User: The target is a bacterial glutaredoxin.

Target sequence: MSQALELYIMPGCPFCRKVLSYMERQGIEIPLRDITANPSDRSTLQNVGGKVQVPCLFIDGKPLYESDDIIAYLKAHA

Starting antibody Fv, numbered sequentially along each chain: VH: EVQLVESGGGLVQPGGSLRLSCAASGFTVSDYLMHWVRQAPGKGLEWVSAIDPLRGKTYYADSVKGRFTISRDNSKNTLYLQMNSLRAEDTAVYYCARDESYPNSLGDFIGVWGQGTLVTVSS VL: DIQMTQSPSSLSASVGDRVTITCQASQDIFNFLNWYQQKPGKAPKLLIYDATSLETGVPSRFSGSGSGTDFTFTISSLQPEDIATYYCQQSFKLPDTFGQGTKVEIK

Computed backbone of the complex, before any changes:
């Protein structure tokens, strides 16, 4: 079964750009949730993720923080 | 063993065309970010083009946009570079290259290079 | 595009000397910086990835340091077989750009 992936980001975040650049070079497409454009996405990040911190990759609804851990996950599972 | 073997280089007049081939063995071309990198005689390395593994999106250096086309044929496990409207400044050794990703690596790097094929564009 | 400025363009050193090459990126590339060795008539060979990680089989006299925009490549004790041109390359964002190269020669 494929996993449901969503990436929570905000504009101007250097570590978000780090993850997004990796995705672009590999052709990985994951739905993006911009927490500054959509207050409900910020609320989901806080309530389900546990903290308002970006980038955050949700994997089947479970949060994975830290850009380096996210990139490592994508290398292993994308 | 993993190998890349380029072919199709040669002498061509300005305005001409060539197609370079890169036969891959030991891995599946469409599983990797693949590159063409060139080197003019006595000069440094210049990135030319890439094709990504998941979507097949193509990328080009500004110096070759509109003239060169990267592609792959998965049934032949081969990467191509179609070069049109060739100019003297396109004279170079052209390398086919495979991008690598190790489990503990944060970024990618080029770990497999072919031997190169020479393209000479001269009147 | 991310510009990579490599310095010096060439250098001459004696066997046993410490050799240092620098590379500067035009924007933050974190640690996505690789170093390649190219001997005359050969394809490039990866030495260092992620700015500091030594590729398997590469002698320990080679090392890399830095992050962000400023990177350094060092040969702790130059050997005759190290005659080559060395390139930095960023792998943060396509197009992957190379420095112009540093030719290393023995005096």
């Amino acid at each position: 079964m494929s996993q449901a992936l969503e990436l929570y980001i905000m504009p101007g975040c250097p570590f978000c750009r780090k993850v997004l650049s990796y995705m672009e070079r590999q052709g990985i497409e994951i739905p993006l949730r911009d927490i500054t454009a959509n207050p409900s996405d910020r609320s989901t990040l806080q309530n389900v993720g546990g903290k308002v911190q970006v980038p955050c990759l949700f994997i089947d609804g479970k949060p994975l923080y830290e850009s380096d851990d996210i990139i490592a996950y994508l290398k292993a599972h994308a | 063993e993993v190998q890349l073997v380029e072919s199709g280089g040669g002498l061509v007049q300005p305005g001409g065309s060539l197609r370079l081939s890169c036969a891959a063995s030991g891995f599946t071309v469409s599983d990797y970010l693949m590159h063409w990198v060139r080197q003019a005689p006595g000069k440094g390395l210049e990135w030319v083009s890439a094709i990504d593994p998941l979507r097949g999106k193509t990328y080009y250096a500004d110096s070759v946009k509109g003239r060169f086309t990267i592609s792959r044929d998965n049934s032949k496990n081969t990467l191509y570079l179609q070069m049109n409207s060739l100019r003297a400044e396109d004279t170079a050794v052209y390398y086919c290259a495979r991008d690598e990703s190790y489990p503990n690596s944060l970024g990618d790097f080029i770990g497999v290079w072919g031997q190169g094929t020479l393209v000479t564009v001269s009147s | 595009d991310i510009q990579m400025t490599q310095s010096p363009s060439s250098l001459s050193a004696s066997v046993g000397d410490r050799v240092t090459i620098t590379c500067q990126a035009s924007q933050d590339i974190f640690n996505f910086l690789n170093w390649y060795q190219q001997k005359p008539g050969k394809a490039p060979k990866l030495l260092i990835y992620d700015a500091t990680s030594l590729e398997t089989g590469v002698p320990s006299r080679f090392s890399g340091s830095g992050s962000g925009t400023d990177f350094t490549f060092t040969i702790s004790s130059l050997q005759p077989e190290d005659i080559a041109t060395y390139y930095c390359q960023q792998s943060f964002k396509l197009p992957d750009t190379f420095g112009q190269g540093t030719k290393v020669e023995i005096k």

Reply: Every structure and outcome here comes from computed predictions of the interface, not from measurements.

User: The first trial is heavy-chain p.Asp99Trp, in CDR-H3, where the aspartate forms a salt bridge with target Arg25. What is the predicted effect on binding?

Reply: Decline. The drop is large, and the variant cannot be placed reliably on the target. Tryptophan removes the negative charge and adds bulk, either of which could disrupt the fit around Arg25.

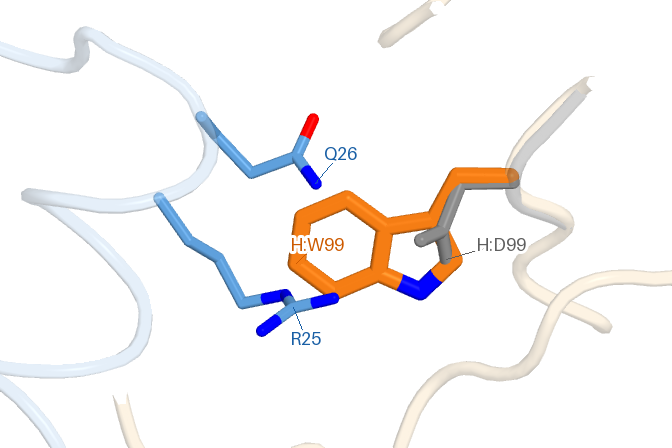
Heavy-chain p.Asp99Trp is overlaid on the earlier pose, with the old side chain gray, the new one orange, and target Arg25 and Gln26 blue. Here and below, any dashes link polar atoms that lie close in one sampled model; some don't hold up in repeat predictions, and the text doesn't count them.

User: Light-chain Leu94, in CDR-L3, rests against target Arg25. How does p.Leu94Asp compare with the current lead?

Reply: It is predicted to bind far more weakly, and its position is uncertain. An acid near arginine looks attractive, but leucine may supply nonpolar contact that aspartate cannot.

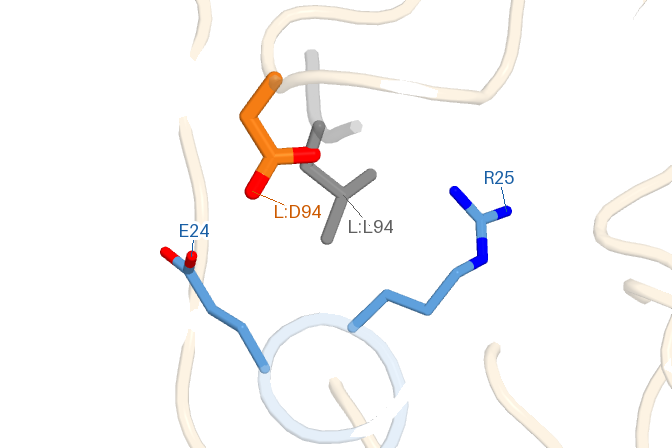
Light-chain p.Leu94Asp is overlaid on the earlier pose beside target Glu24 and Arg25.

User: Heavy-chain p.Leu33Tyr / light-chain p.Asp96Arg replaces a CDR-H1 leucine touching target Arg25 and a CDR-L3 aspartate salt-bridged to it. Would dropping this variant mean missing a better binder?

Reply: No, drop it; predicted binding falls sharply. No dependable complex emerges. Two facing arginines probably repel, and tyrosine may crowd the site, but their effects cannot be separated.

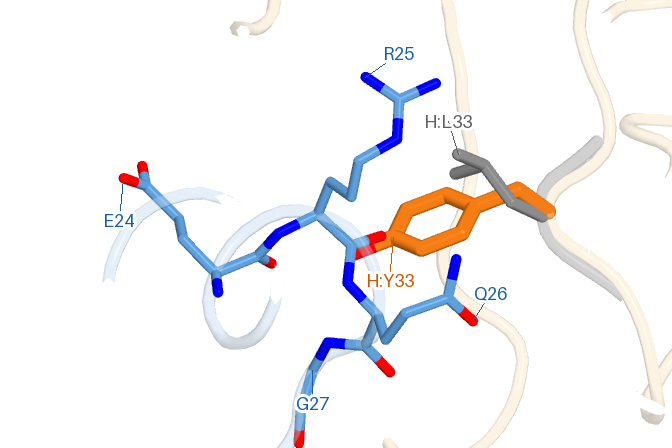
Heavy-chain p.Leu33Tyr is overlaid on the earlier pose near target Glu24 through Gly27.

User: Heavy-chain Asp52, in CDR-H2, touches target Gln26 and Gly27, while the backbone of heavy-chain Gly107, in CDR-H3, hydrogen-bonds to target Lys75. What is the prediction for p.Asp52Glu/p.Gly107Leu?

Reply: Decline. It is steep, and the contacts are unresolved. The longer acid may fit poorly, or leucine may distort the loop facing Lys75.

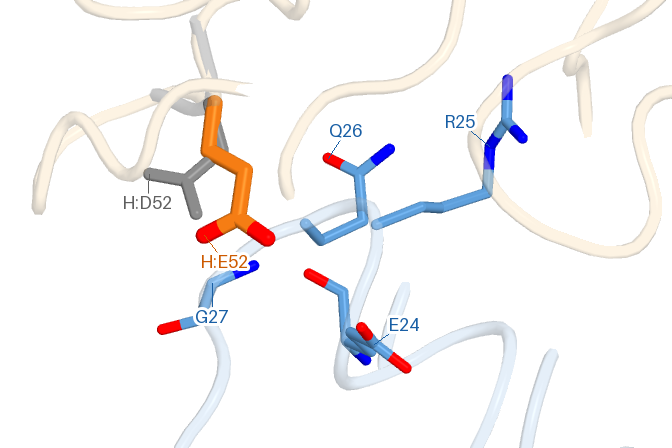
Heavy-chain p.Asp52Glu is overlaid on the earlier pose near target Gln26 and Gly27.

User: Heavy-chain Leu54 meets target Gly27 and Ile28, and light-chain Phe30, in CDR-L1, lies against target Pro14, Phe15 and Lys18. How does p.Leu54Gln/p.Phe30Tyr compare with the current lead?

Reply: Its modelled binding is much weaker, with no trustworthy arrangement. Both changes add polarity to largely nonpolar contacts, so either could be responsible.

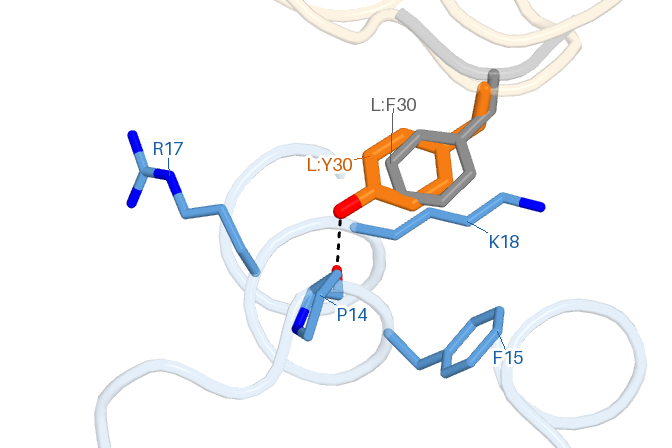
Light-chain p.Phe30Tyr appears with target Pro14, Phe15, Arg17 and Lys18.

User: Light-chain p.Leu94Asp/p.Asp96Gln replaces the leucine against target Arg25 and an aspartate paired with it. Would skipping this cost me a better binder?

Reply: No, binding is expected to be far weaker. The complex is poorly defined, but the result suggests that an acid at position 94 cannot stand in for the original leucine and aspartate.

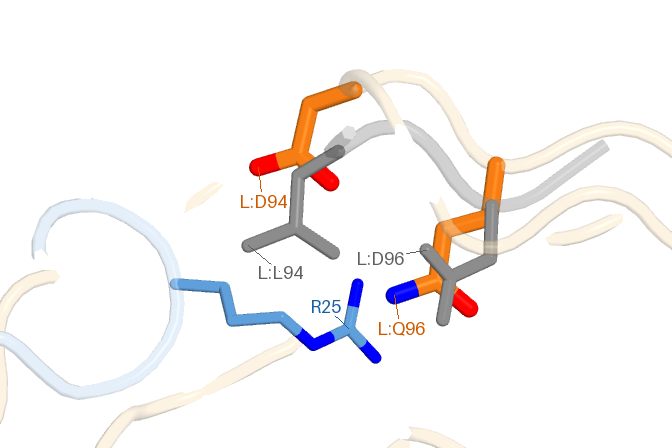
Light-chain p.Leu94Asp/p.Asp96Gln is overlaid on the earlier pose beside target Arg25.

User: Heavy-chain Leu106 touches target Asp68 and hydrogen-bonds through its backbone to target Lys75; light-chain Ser91 only grazes target Arg25. Give a verdict on the predicted effect of p.Leu106Tyr/p.Ser91Gly.

Reply: Decline. The loss is large, with no reliable structure to explain it. Tyrosine may be too bulky against the target helix, or glycine may loosen CDR-L3.

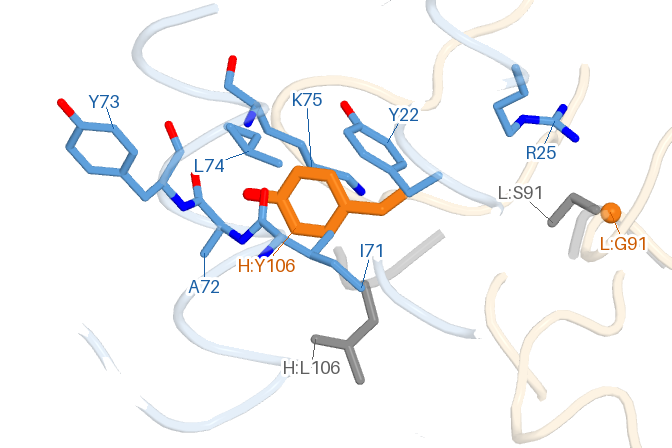
Heavy-chain p.Leu106Tyr / light-chain p.Ser91Gly is overlaid on the earlier pose near target Tyr22, Arg25 and Ile71 through Lys75.

User: Heavy-chain Arg55 touches target Gly27 and Glu29, forming a salt bridge with the latter. How does p.Arg55Lys compare?

Reply: It is predicted to bind about as well as the current lead, still the starting design. Lysine keeps the contact and salt bridge with Glu29, suggesting that either positive side chain serves. The Gly27 contact goes, as do some heavy-chain contacts with target Gln26 and Lys75, without evident cost.

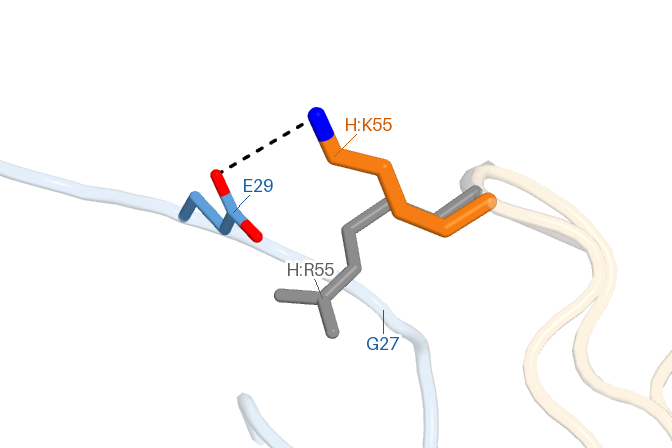
Heavy-chain p.Arg55Lys appears with target Gly27 and Glu29.

User: Heavy-chain p.Gly107Ser changes only the glycine whose backbone bonds to target Lys75. Would I miss a better binder by dropping it?

Reply: No, predicted binding declines, and the placement becomes uncertain. Glycine adopts backbone shapes that other residues resist, which may matter while this position bonds to Lys75.

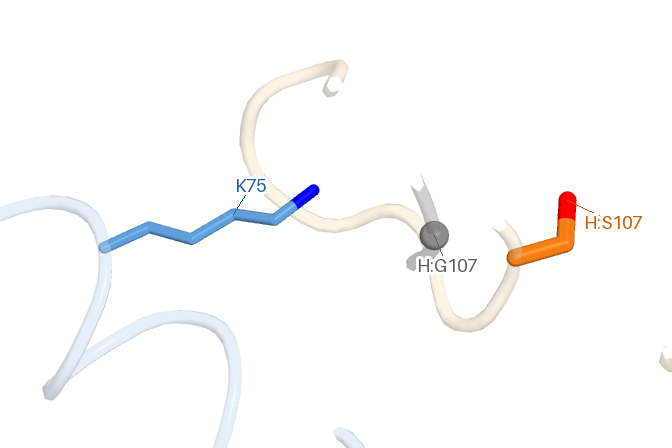
Heavy-chain p.Gly107Ser appears beside target Lys75.

User: Heavy-chain p.Asp52Leu/p.Ser101Thr replaces the aspartate against target Gln26 and Gly27 and a CDR-H3 serine against target Lys75. What is the prediction?

Reply: Improvement. Both changes enter the current lead. Leu52 lies against target Arg25 and Thr101 hydrogen-bonds to Lys75, although heavy-chain Leu54 leaves target Gly27 and Ile28, and heavy-chain Arg55 leaves Gly27. Leucine may suit the nonpolar stem of Arg25, but neither change can be credited alone.

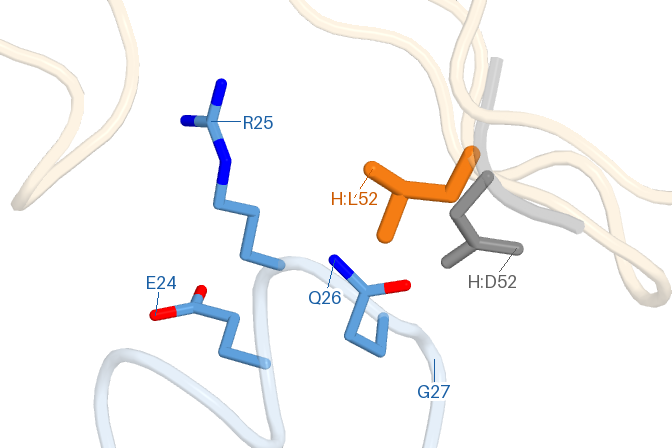
Heavy-chain p.Asp52Leu appears with target Glu24 through Gly27.

User: Heavy-chain Pro53, in CDR-H2, rests on target Gln26. How does p.Pro53Arg compare with the current lead?

Reply: It is predicted to bind more tightly and is carried forward. Arginine hydrogen-bonds to the backbone of target Ala78, so a long hydrogen-bond donor may help here. Elsewhere in the heavy chain, Leu54 regains target Gly27 and Ile28, and Asp108 gains a salt bridge to target Lys75, while Thr101 and Ser105 lose side-chain hydrogen bonds to that lysine.

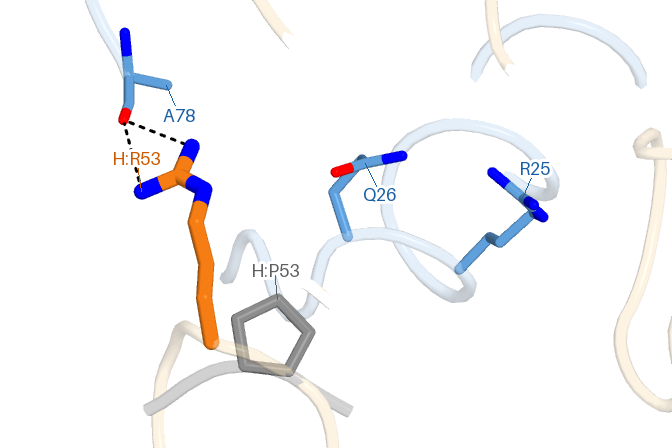
Heavy-chain p.Pro53Arg appears with target Arg25, Gln26 and Ala78.

User: Heavy-chain p.Leu54Ser/p.Asp108Gly replaces that leucine on target Gly27 and Ile28 and that aspartate paired with target Lys75. Would omitting it lose a better binder?

Reply: No, computed binding weakens. Ser54 makes no lasting contact, and Gly108 only brushes target Arg25. Losing both packing and charge probably outweighs gains elsewhere, including a salt bridge from heavy-chain Lys57 to target Glu24.

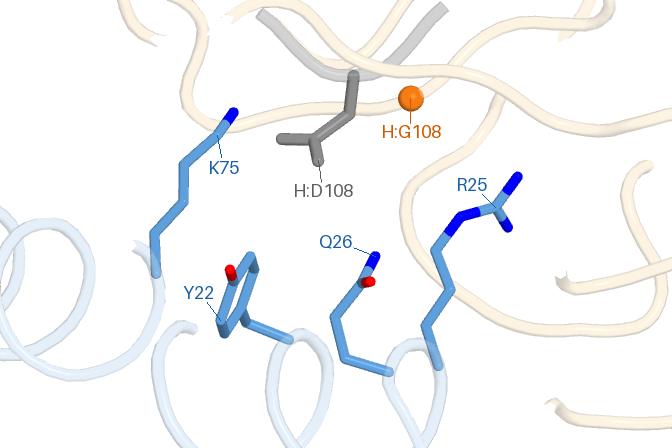
Heavy-chain p.Asp108Gly appears with target Tyr22, Arg25, Gln26 and Lys75.

User: Heavy-chain Gly107 now scarcely reaches target Lys75, and light-chain Asp28, in CDR-L1, just grazes target Arg17. What effect is predicted for p.Gly107Asp/p.Asp28Trp?

Reply: None. The result is about the same, so the current lead stays. Neither new residue holds a steady contact, and gains at target Glu24 and Gln26 may offset losses at Arg25 and Lys75. Position 107 may be more tolerant now that its backbone bond is already gone.

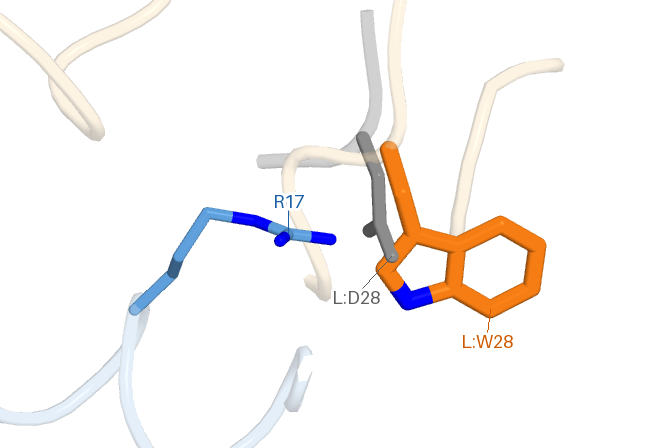
Light-chain p.Asp28Trp appears with target Arg17.

User: Heavy-chain Arg53 bonds to the backbone of target Ala78, and light-chain Phe30 covers target Pro14, Phe15 and Lys18. How does p.Arg53Val/p.Phe30Gln compare?

Reply: It is expected to bind far more weakly, and no clear binding geometry emerges. Valine's side chain cannot hydrogen-bond, and glutamine lacks the aromatic ring. Both trials replacing Phe30 fare badly, though neither isolates it.

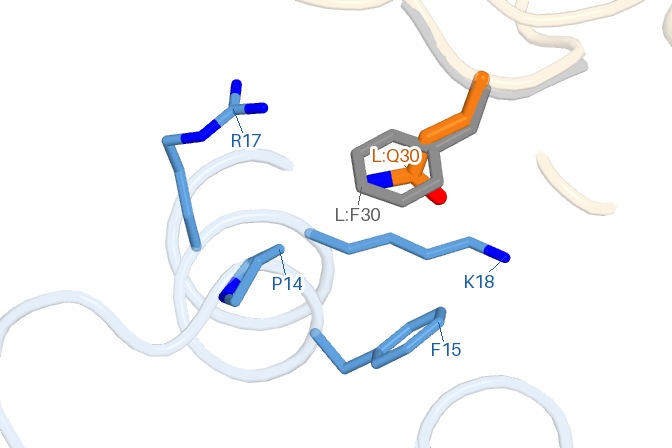
Light-chain p.Phe30Gln is overlaid on the earlier pose near target Pro14, Phe15, Arg17 and Lys18.

User: Heavy-chain p.Leu33Phe replaces a leucine resting on target Arg25. Would dropping it mean missing a better binder?

Reply: No, modelled binding declines. Phenylalanine meets target Gln26 instead, and heavy-chain Leu52 also loses Arg25. The ring probably fits poorly and displaces CDR-H2, which gives up packing against target Gly27 and Glu29.

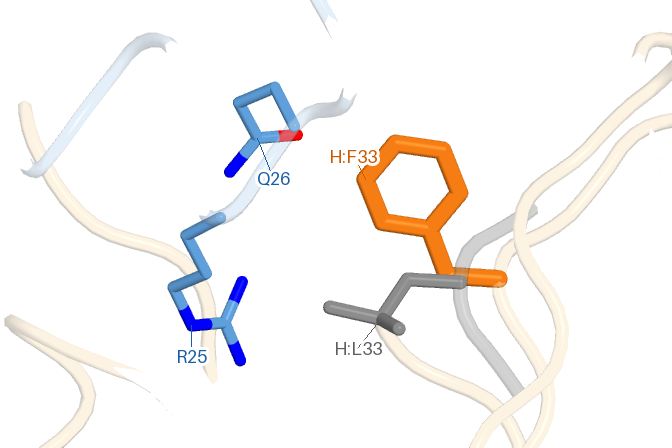
Heavy-chain p.Leu33Phe appears with target Arg25 and Gln26.

User: Heavy-chain p.Arg53Lys / light-chain p.Asp28Asn replaces the arginine bonded to target Ala78 and the aspartate grazing target Arg17. What is the prediction?

Reply: Improvement. Both changes join the current lead. Lys53 lies against target Gln26 and hydrogen-bonds to it, while Asn28 has no stable contact. Heavy-chain Thr101 and the Tyr102 backbone gain hydrogen bonds to target Lys75. These gains may outweigh the packing lost by heavy-chain Leu54 and Arg55.

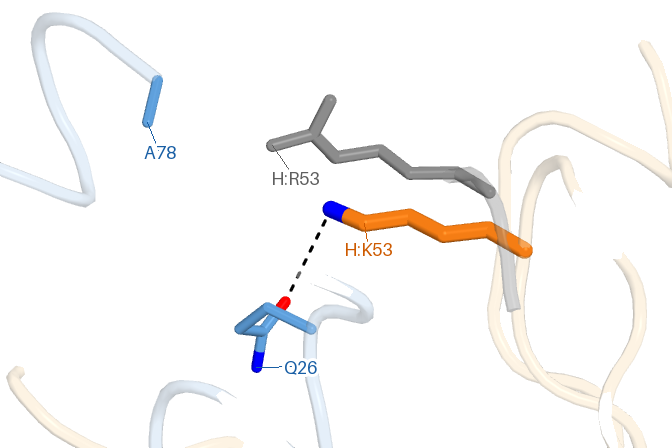
Heavy-chain p.Arg53Lys appears with target Gln26 and Ala78.

User: Heavy-chain p.Lys53Arg changes only that lysine on target Gln26. How does it compare with the current lead?

Reply: It is predicted to bind more weakly, so lysine stays. Arginine bonds to Gln26 and the target Ala78 backbone, and the neighboring CDR-H2 packing returns. However, heavy-chain Thr101 and Tyr102 lose their bonds to target Lys75, and heavy-chain Leu106 leaves target Ile71. This isolates a preference for lysine, perhaps because it lets CDR-H3 settle against the target helix.

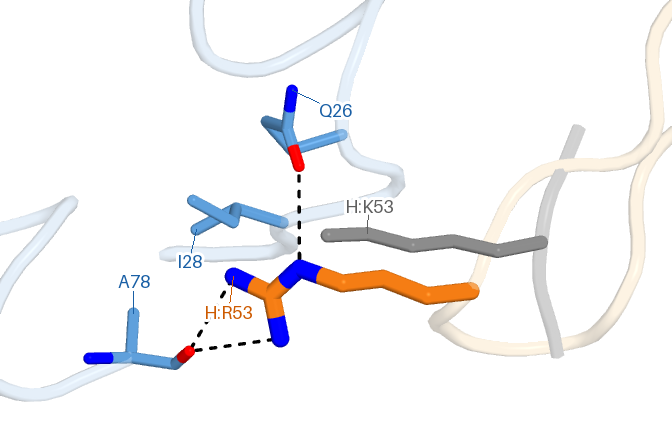
Heavy-chain p.Lys53Arg appears with target Gln26, Ile28 and Ala78.

User: Which design is best overall?

Reply: The best carries heavy-chain p.Asp52Leu/p.Pro53Lys/p.Ser101Thr and light-chain p.Asp28Asn. Its predicted binding is far better than the starting design's, with moderate confidence in the modelled interface.

Final sequence: VH: EVQLVESGGGLVQPGGSLRLSCAASGFTVSDYLMHWVRQAPGKGLEWVSAILKLRGKTYYADSVKGRFTISRDNSKNTLYLQMNSLRAEDTAVYYCARDETYPNSLGDFIGVWGQGTLVTVSS VL: DIQMTQSPSSLSASVGDRVTITCQASQNIFNFLNWYQQKPGKAPKLLIYDATSLETGVPSRFSGSGSGTDFTFTISSLQPEDIATYYCQQSFKLPDTFGQGTKVEIK

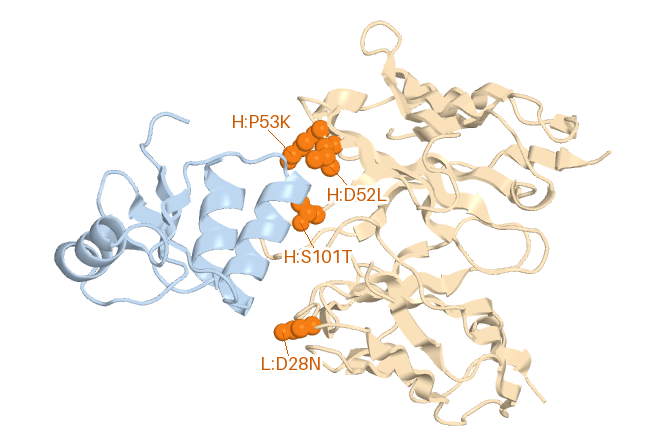
The final complex shows the target in pale blue and the binder in pale orange, with side chains that differ from the start as orange spheres.

User: What does this target want from a binder?

Reply: The predictions favor surrounding target Arg25 with acids, at heavy-chain Asp99 and Asp108 and light-chain Asp96, with leucine packing at heavy-chain 33. Around target Lys75, they favor hydrogen bonds from heavy-chain Thr101 and the Tyr102 and Ser105 backbones, with heavy-chain Leu106 against target Asp68 and Ile71.

At heavy-chain 53, lysine facing target Gln26 is preferred to arginine, and arginine to proline. Heavy-chain 55 pairs with target Glu29 as either arginine or lysine, while heavy-chain Lys57 and Tyr59 give target Glu24 a salt bridge and a hydrogen bond. The aromatic light-chain Phe30, Phe32 and Phe92 cover the helix around target Lys18, although only Phe30 is varied here.

The predictions argue against removing or reversing the acids around target Arg25, placing large rings at heavy-chain 33 or 99, and putting aspartate at light-chain 94. Polar replacements at light-chain 30 and heavy-chain 54 also look unfavorable, but that evidence comes only from paired changes. Glycine is the safer choice at heavy-chain 107 whenever its backbone bonds to target Lys75.